Side-chain replacements in a nanobody against Hexamita inflata calmodulin

The target is calmodulin from Hexamita inflata: MGGNASNKKEMDIIFKSFDYDKSGMIDRLEIAKYMKINYPKFPLQVVDLFIMLADKDGNGEIDKKEFADFYKVVQASVATEMDLINIVYTATSVSEGSENITNTRMVKVLKCFGIIVTKEQLKYKTFNKFQFLKEVEQFFE

The starting nanobody, numbered sequentially rather than by an antibody scheme, is: QLQLVESGGGLVQAGGSMRLSCAASRNIMFYIVGWHRQAPGKQRELVAKISTLSTDYADSVKGRFTISRDNTKNTVYLQMNSLKVEDTAVYYCAARFAYSPSLYWGQGTQVTVSS

In silico complex, binder last:
């Protein structure tokens, strides 16, 4: 059906611009280069965040499916001119496949932005969107 | 908590240029930051605003002023070109966390444009 096929075709074109080898993976530098050319205002720390959350092997690379998920975050962010905290929430939610964010994930998000905390320092075991935004806010006020 | 310190103001001839800096005491990546100004006897007005994906300018300064951000230095700049006597004011940096209604304000820096 139309929508998924259209997005997949666009993703195939973009993904082929990166991947010359047989690995089917792209690295942070390739994504950052693409973003600086095509979405120069998009915050590169969100690229780092998304890779950290999606990278199962810890090697700094993501596959085509994960890149497509990242690209959805980029498109939504630009279309609605999201502020950074909403971009970060959206990236975290998309990467996890859930609107509710675990405190384990929150620790990783905060670490990406230079804040080191333990789960015991966080207010909730899971955060809905509003709780997520308020919790991040308190570390930057 | 968040403290903002403006610098770079002073006296400049009409037609000249000046760059203001707003140094923040903390990481300001999640903040929307603006420059406001208040001329004698007038209300404080927004001049320029920078958010994550956009910038916005008052009509009176568009094309002459540029706001920019260096997140590695936690600093926001206002480059002011083609200055006019009417730009004379105290310039204040202000920041707001994206949803929060509360603004943090700096102390202000005087800009005086002489003819």
């Amino acid at each position: 059906m139309g929508g998924n096929a259209s997005n997949k075709k666009e993703m195939d074109i973009i993904f082929k611009s990166f991947d010359y080898d047989k690995s089917g993976m792209i690295d942070r530098l390739e994504i950052a280069k693409y973003m600086k050319i095509n979405y120069p205002k998009f915050p590169l720390q969100v690229v780092d965040l998304f890779i950290m959350l999606a990278d199962k092997d810890g090697n700094g690379e993501i596959d085509k499916k994960e890149f497509a998920d990242f690209y959805k975050v980029v498109q939504a962010s630009v279309a609605t001119e999201m502020d950074l905290i909403n971009i970060v929430y959206t990236a975290t939610s998309v990467s996890e496949g859930s609107e509710n964010i675990t405190n384990t994930r929150m620790v990783k998000v905060l670490k990406c932005f230079g804040i080191i905390v333990t789960k015991e320092q966080l207010k909730y075991k899971t955060f809905n969107k509003f709780q997520f935004l308020k919790e991040v806010e308190q570390f930057f006020e | 908590q968040l403290q903002l310190v403006e610098s770079g103001g002073g006296l400049v001839q009409a037609g000249g240029s000046m760059r203001l800096s707003c140094a923040a005491s903390r990481n300001i990546m999640f903040y929307i930051v603006g420059w406001h100004r208040q001329a004698p006897g007038k209300q404080r007005e927004l001049v320029a605003k920078i958010s994550t994906l956009s910038t916005d300018y008052a009509d009176s300064v568009k094309g002459r002023f540029t706001i920019s951000r260096d997140n590695t230095k936690n600093t926001v700049y206002l480059q002011m070109n083609s200055l006019k006597v009417e730009d004379t004011a105290v310039y204040y940096c202000a920041a707001r966390f994206a949803y929060s209604p509360s603004l943090y304000w700096g102390q202000g820096t005087q800009v005086t444009v002489s003819s």

Binding was never measured, and every structure and outcome described here is a computed prediction.

1. If L53E is tested, it is predicted to come out far behind the parent, here the starting nanobody. Binder L53, in CDR2, lies against target K41, S77, E81 and I87, whereas the glutamate design has no reliably modelled complex. A carboxylate might pair with K41, but it probably pays more for approaching E81 and replacing a nonpolar partner of I87.

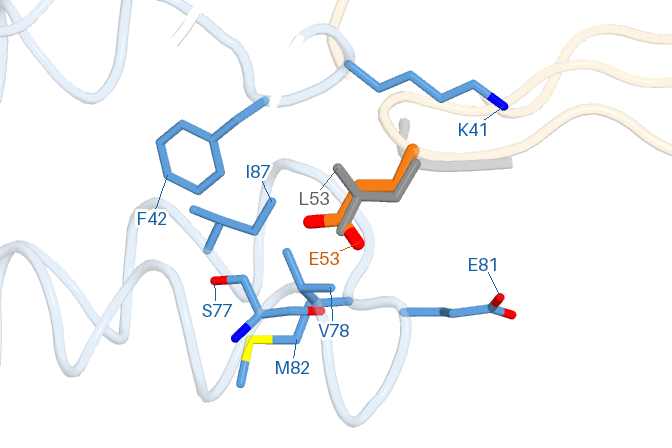
L53E overlaid on the parent's pose, with the old side chain in gray, the new one in orange and target residues, including K41, E81 and I87, in blue. Here and below, any dashes link polar atoms that lie close in one sampled model; only those that persist from model to model count as bonds in the text.

2. Scoring L53Q suggests much poorer predicted binding to the target. Glutamine has nearly the shape of glutamate without its charge, yet this design cannot be placed with confidence either. Charge repulsion alone is therefore an insufficient explanation, and the site beside target I87 appears to need a nonpolar group.

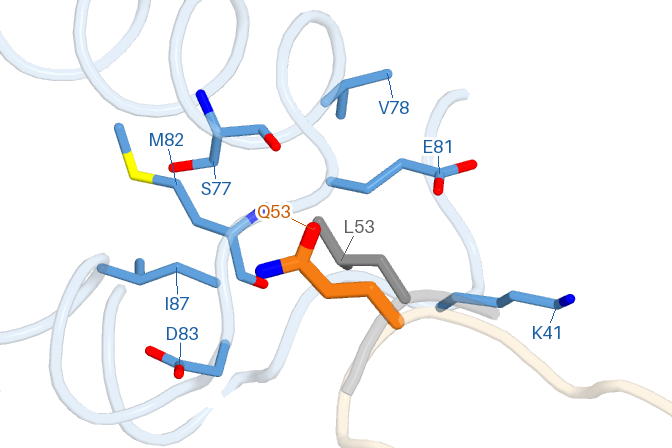
L53Q overlaid on the parent's pose, among target K41, S77, E81 and I87.

3. With Y99W on the binder, predicted affinity decreases sharply relative to the parent. Binder Y99, in CDR3, rests against target L133, but with tryptophan no dependable binding arrangement emerges. Although the replacement keeps an aromatic surface, the larger indole may be too bulky to sit beside this target helix.

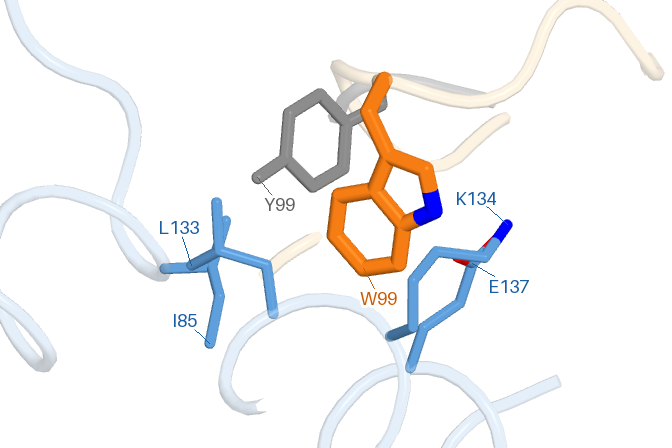
Y99W overlaid on the parent's pose, near target I85, L133, K134 and E137.

4. When L53G is tried, modelled binding drops steeply. Glycine removes the side chain that meets target K41, S77, E81 and I87, and the binder's position becomes uncertain. Since no polar group is added, the loss of leucine's packing is a likely cause, perhaps compounded by a more flexible CDR2.

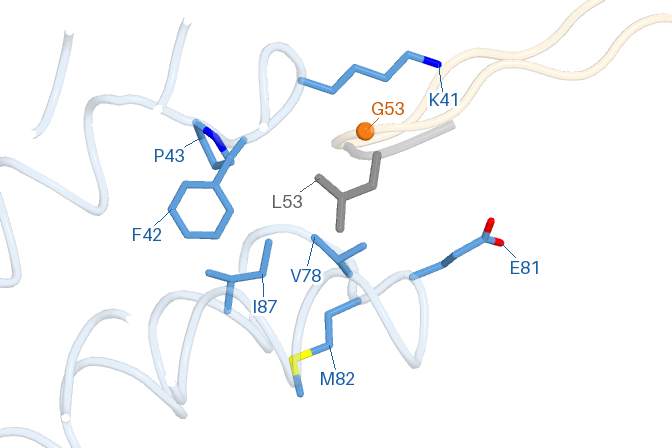
L53G overlaid on the parent's pose, near target K41, V78, E81 and I87.

5. The outcome of R26S+L53E+F97H is a large predicted loss of binding. In the parent, R26 of CDR1 hydrogen-bonds to the backbone of target E141, and F97 of CDR3 contacts target I85, V136, E137 and F140. Serine shortens the first side chain and histidine makes the second more polar, but there is no trustworthy complex to inspect. L53E is highly damaging alone, so the other replacements cannot be judged.

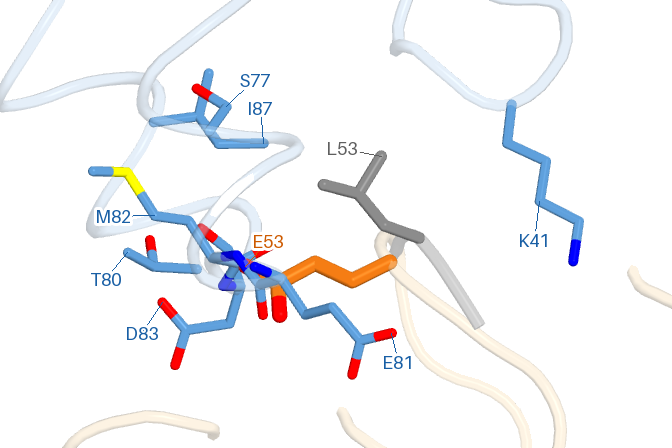
The L53E replacement of this design overlaid on the parent's pose, near target K41, E81, D83 and I87.

6. If Y99T is tested, it is expected to come out ahead of the parent. Where tyrosine leans on target L133, the smaller threonine only grazes I85, N86, L133 and E137. Such light contacts do not themselves explain the gain. Together with the tryptophan result, it suggests that a large ring is awkward at this point in CDR3. Y99T is carried forward in the new parent.

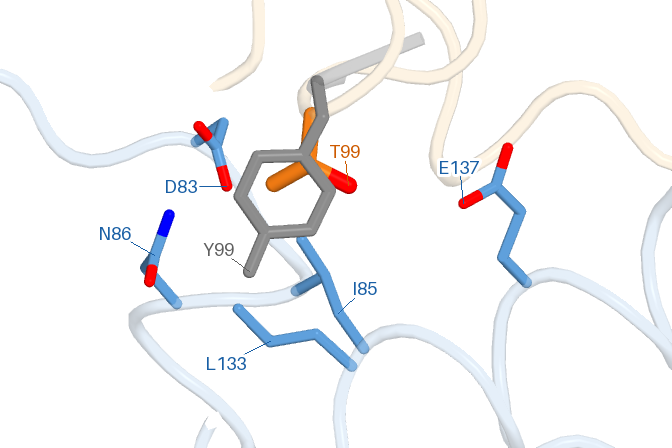
Y99T beside target I85, N86, L133 and E137.

7. Scoring T52D suggests much weaker predicted binding. Binder T52, in CDR2, fits against target P43, D83 and L84 and hydrogen-bonds to the L84 backbone. Aspartate keeps only the packing with L84. Its neighbor L53 loses target K41, S77 and E81 while gaining P43, and binder F97 gains target V136. A negative charge close to target D83 plausibly displaces the loop.

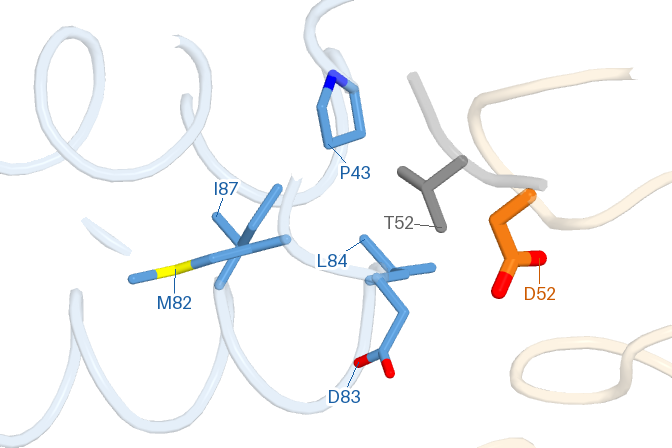
T52D beside target P43, D83 and L84.

8. With T52S on the binder, computed affinity decreases relative to the parent. Serine still touches target L84, but the backbone hydrogen bond and the contacts with P43 and D83 disappear, while binder F97 gains target V136. In this parent, threonine's methyl group may both fill space and orient the hydroxyl. The penalty is milder than for aspartate, as would suit a neutral side chain.

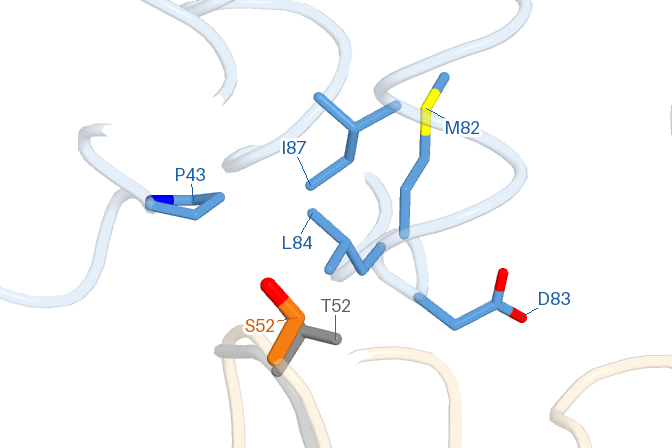
T52S beside target P43, D83, L84 and I87.

9. When N27G+S54Y+T55S is tried, modelled binding drops. Glycine gives up the contact between N27 of CDR1 and target F140. In CDR2, Y54 settles against target E81 where serine only skims K41 and E81, and S55 loses threonine's faint contact with K41. Elsewhere, binder T99 gains contact with target L133 and a hydrogen bond to E137, while binder M29 leaves target Q45. The new contacts evidently do not compensate, although no single replacement can be blamed.

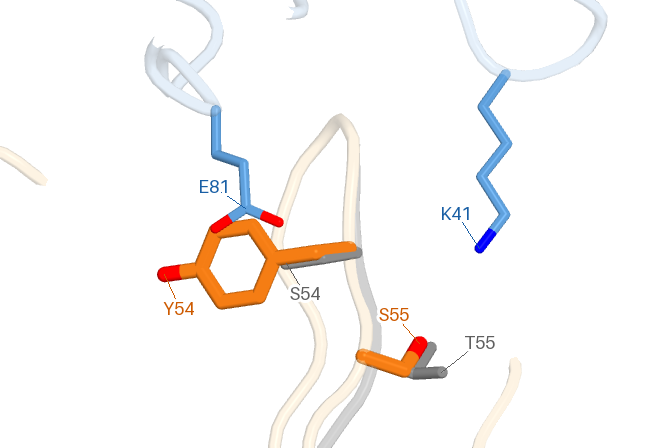
The S54Y and T55S replacements beside target K41 and E81.

10. The outcome of M29I+T52S+S102T is a predicted gain in binding. In CDR1, isoleucine keeps methionine's nonpolar partners, target L84 and F113, and lets go of the polar Q45. Binder S52 loses target P43 and D83 but this time retains both packing and the backbone hydrogen bond with L84. Position 102, in CDR3, makes no lasting contact before or after. Binder F97 and T99 gain target V136 and L133 respectively, binder S100 hydrogen-bonds to target E137, and binder L53 loses target S77 and E81. Because T52S alone is unfavorable, the benefit presumably comes from the other replacements or from the combination. All three pass into the new parent.

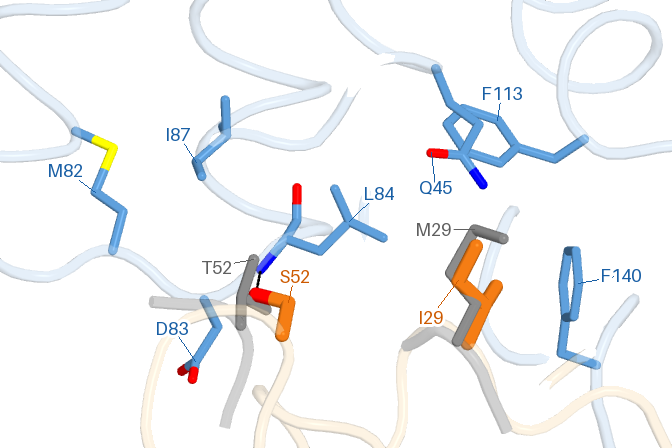
The T52S and M29I replacements among target Q45, D83, L84 and F113.

11. If I29Y is tested, it is predicted to fall far behind the parent. Isoleucine touches both target L84 and F113, whereas tyrosine reaches only F113. Nearby, binder Y31 stops packing against target F140, although binder L53 regains target E81. The long, rigid phenol seems to fit this hydrophobic patch less well than an aliphatic side chain.

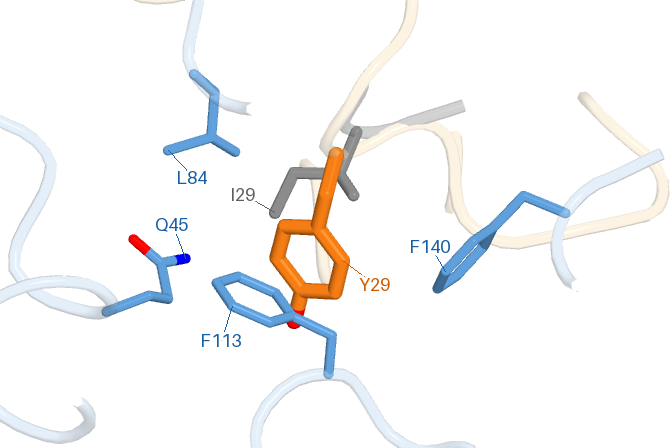
I29Y beside target L84, F113 and F140.

12. Scoring T99F suggests a large decline in predicted binding. The parent's T99 lies against target L133, while the phenylalanine design finds no well-defined position on the target. A hydrophobic ring might seem a natural partner for leucine, but the result agrees with the inference that this site has little room for one.

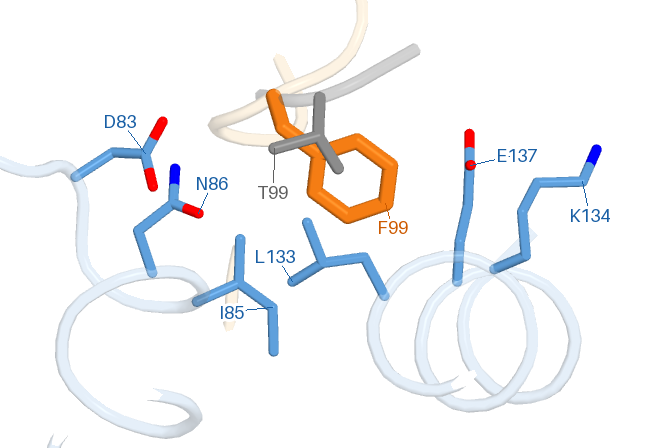
T99F beside target I85, N86, L133 and E137.

13. With T99Y on the binder, which restores the starting residue, predicted affinity decreases greatly relative to the parent. Both side chains contact target L133, so the contacts do not account for the difference. The reversal does show that the modelled preference for threonine over tyrosine persists after replacements in all three loops.

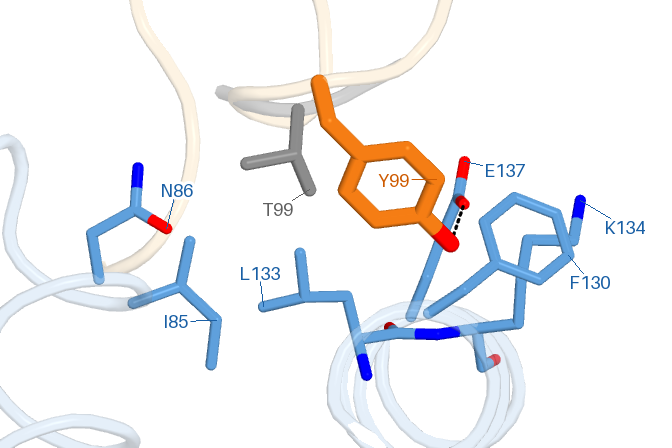
T99Y beside target F130, L133, K134 and E137.

14. When Y31R is tried, modelled binding rises. Binder Y31, in CDR1, rests on target F140 and hydrogen-bonds to its backbone, whereas arginine only brushes F140 and E141. Binder I29, S52 and L53 gain target F140, D83 and S77 respectively, while binder F97 loses target I85 and V136, and binder A98 loses target D83. Arginine's sparse contacts do not explain the improvement. Its positive charge may suit the acidic end of the target chain, or the surrounding adjustments may be responsible. Y31R is carried forward.

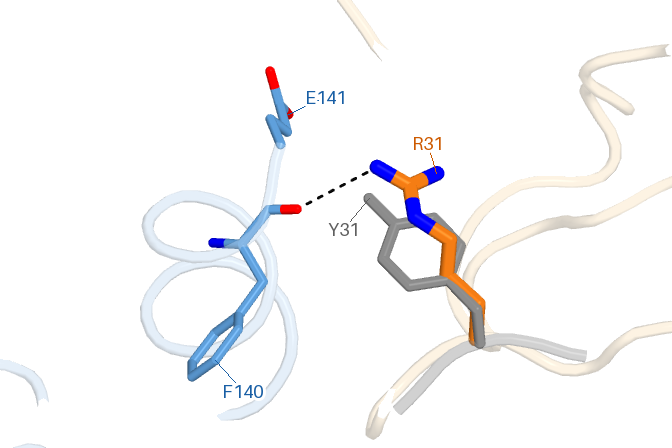
Y31R beside target F140 and E141.

15. The outcome of N27W+I29Y+T99Y is a large loss of computed binding. In the parent, N27 touches target F140, I29 meets target L84, F113 and F140, and T99 lies along target L133, K134 and E137, hydrogen-bonding to the last. With three aromatic replacements, no credible complex is obtained. Each tyrosine is costly alone in an earlier parent, so the result says little about N27W.

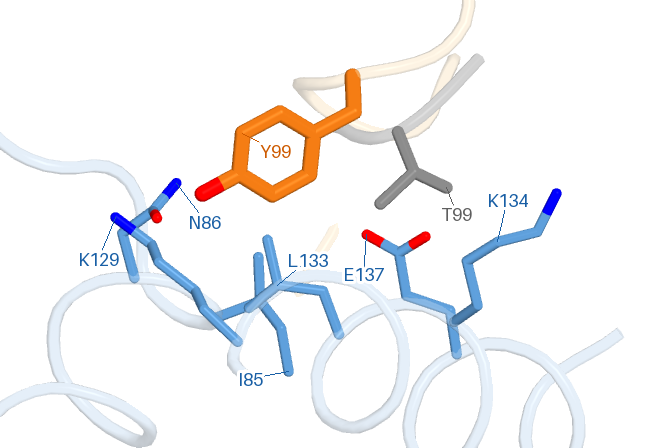
The T99Y replacement of this design overlaid on the parent's pose, near target L133, K134 and E137.

16. If I29Y is tested alone in the parent that now carries R31, it is expected to come out behind. Tyrosine again keeps only target F113, giving up L84 and F140. The penalty is smaller than in design 11, but in both settings the compact isoleucine appears better able to bridge neighboring nonpolar residues.

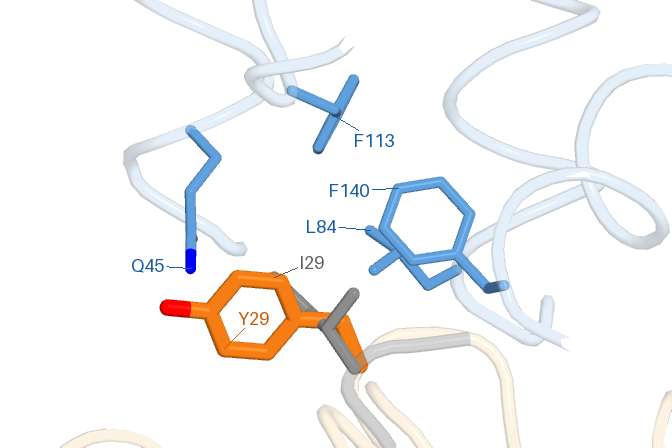
I29Y among target Q45, L84, F113 and F140.

17. Scoring S52K+F97V+T99Q suggests far poorer predicted binding. The parent's S52 sits against target D83 and L84, its F97 covers target E137, F140 and E141, and its T99 hydrogen-bonds to E137. The new design's placement is too uncertain to assign contacts. Lysine may be too long despite the nearby acid, valine offers less surface than a ring, and glutamine moves the polar group outward, but these effects cannot be separated.

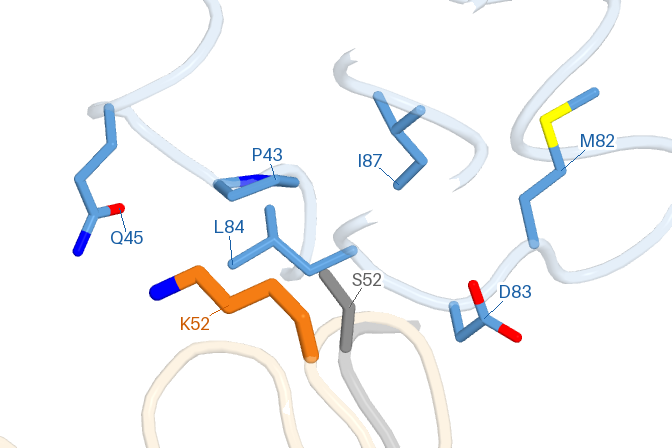
The S52K replacement of this design overlaid on the parent's pose, near target P43, D83 and L84.

The best design overall is design 14, which differs from the start by M29I+Y31R+T52S+Y99T+S102T. It is predicted to bind far better than the starting nanobody, and its interface is modelled with confidence.

Its sequence is: QLQLVESGGGLVQAGGSMRLSCAASRNIIFRIVGWHRQAPGKQRELVAKISSLSTDYADSVKGRFTISRDNTKNTVYLQMNSLKVEDTAVYYCAARFATSPTLYWGQGTQVTVSS

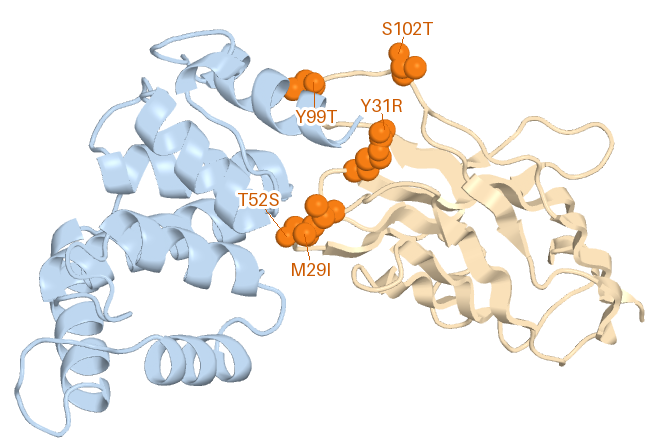
The whole final complex, with the target in pale blue, the binder in pale orange and the side chains that differ from the start as orange spheres.

The predictions favor a binder that covers the target's hydrophobic surface with nonpolar side chains of suitable size. Binder F30, never replaced, lies against target L84, I85, V88, F113, V136 and F140. Beside it, an aliphatic residue such as I29 joins target L84, F113 and F140. In CDR2, leucine is preferred at position 53, against target K41, S77, E81 and I87. Binder R26, N27 and F97 engage the end of the target chain around F140 and E141, although none is varied alone and their individual requirements remain open.

Around this core, the predictions favor polar residues. Binder position 52 suits a small hydroxyl side chain next to target D83 and L84, with threonine ahead in the direct comparison and serine retained only as part of a combination. Position 99 suits threonine, which can touch target L133 and hydrogen-bond to E137, and position 31 does better with arginine than tyrosine near target E141. The replacements to avoid, on these predictions, are aromatic rings at binder position 99, tyrosine at 29, aspartate at 52, and glutamate, glutamine or glycine at 53.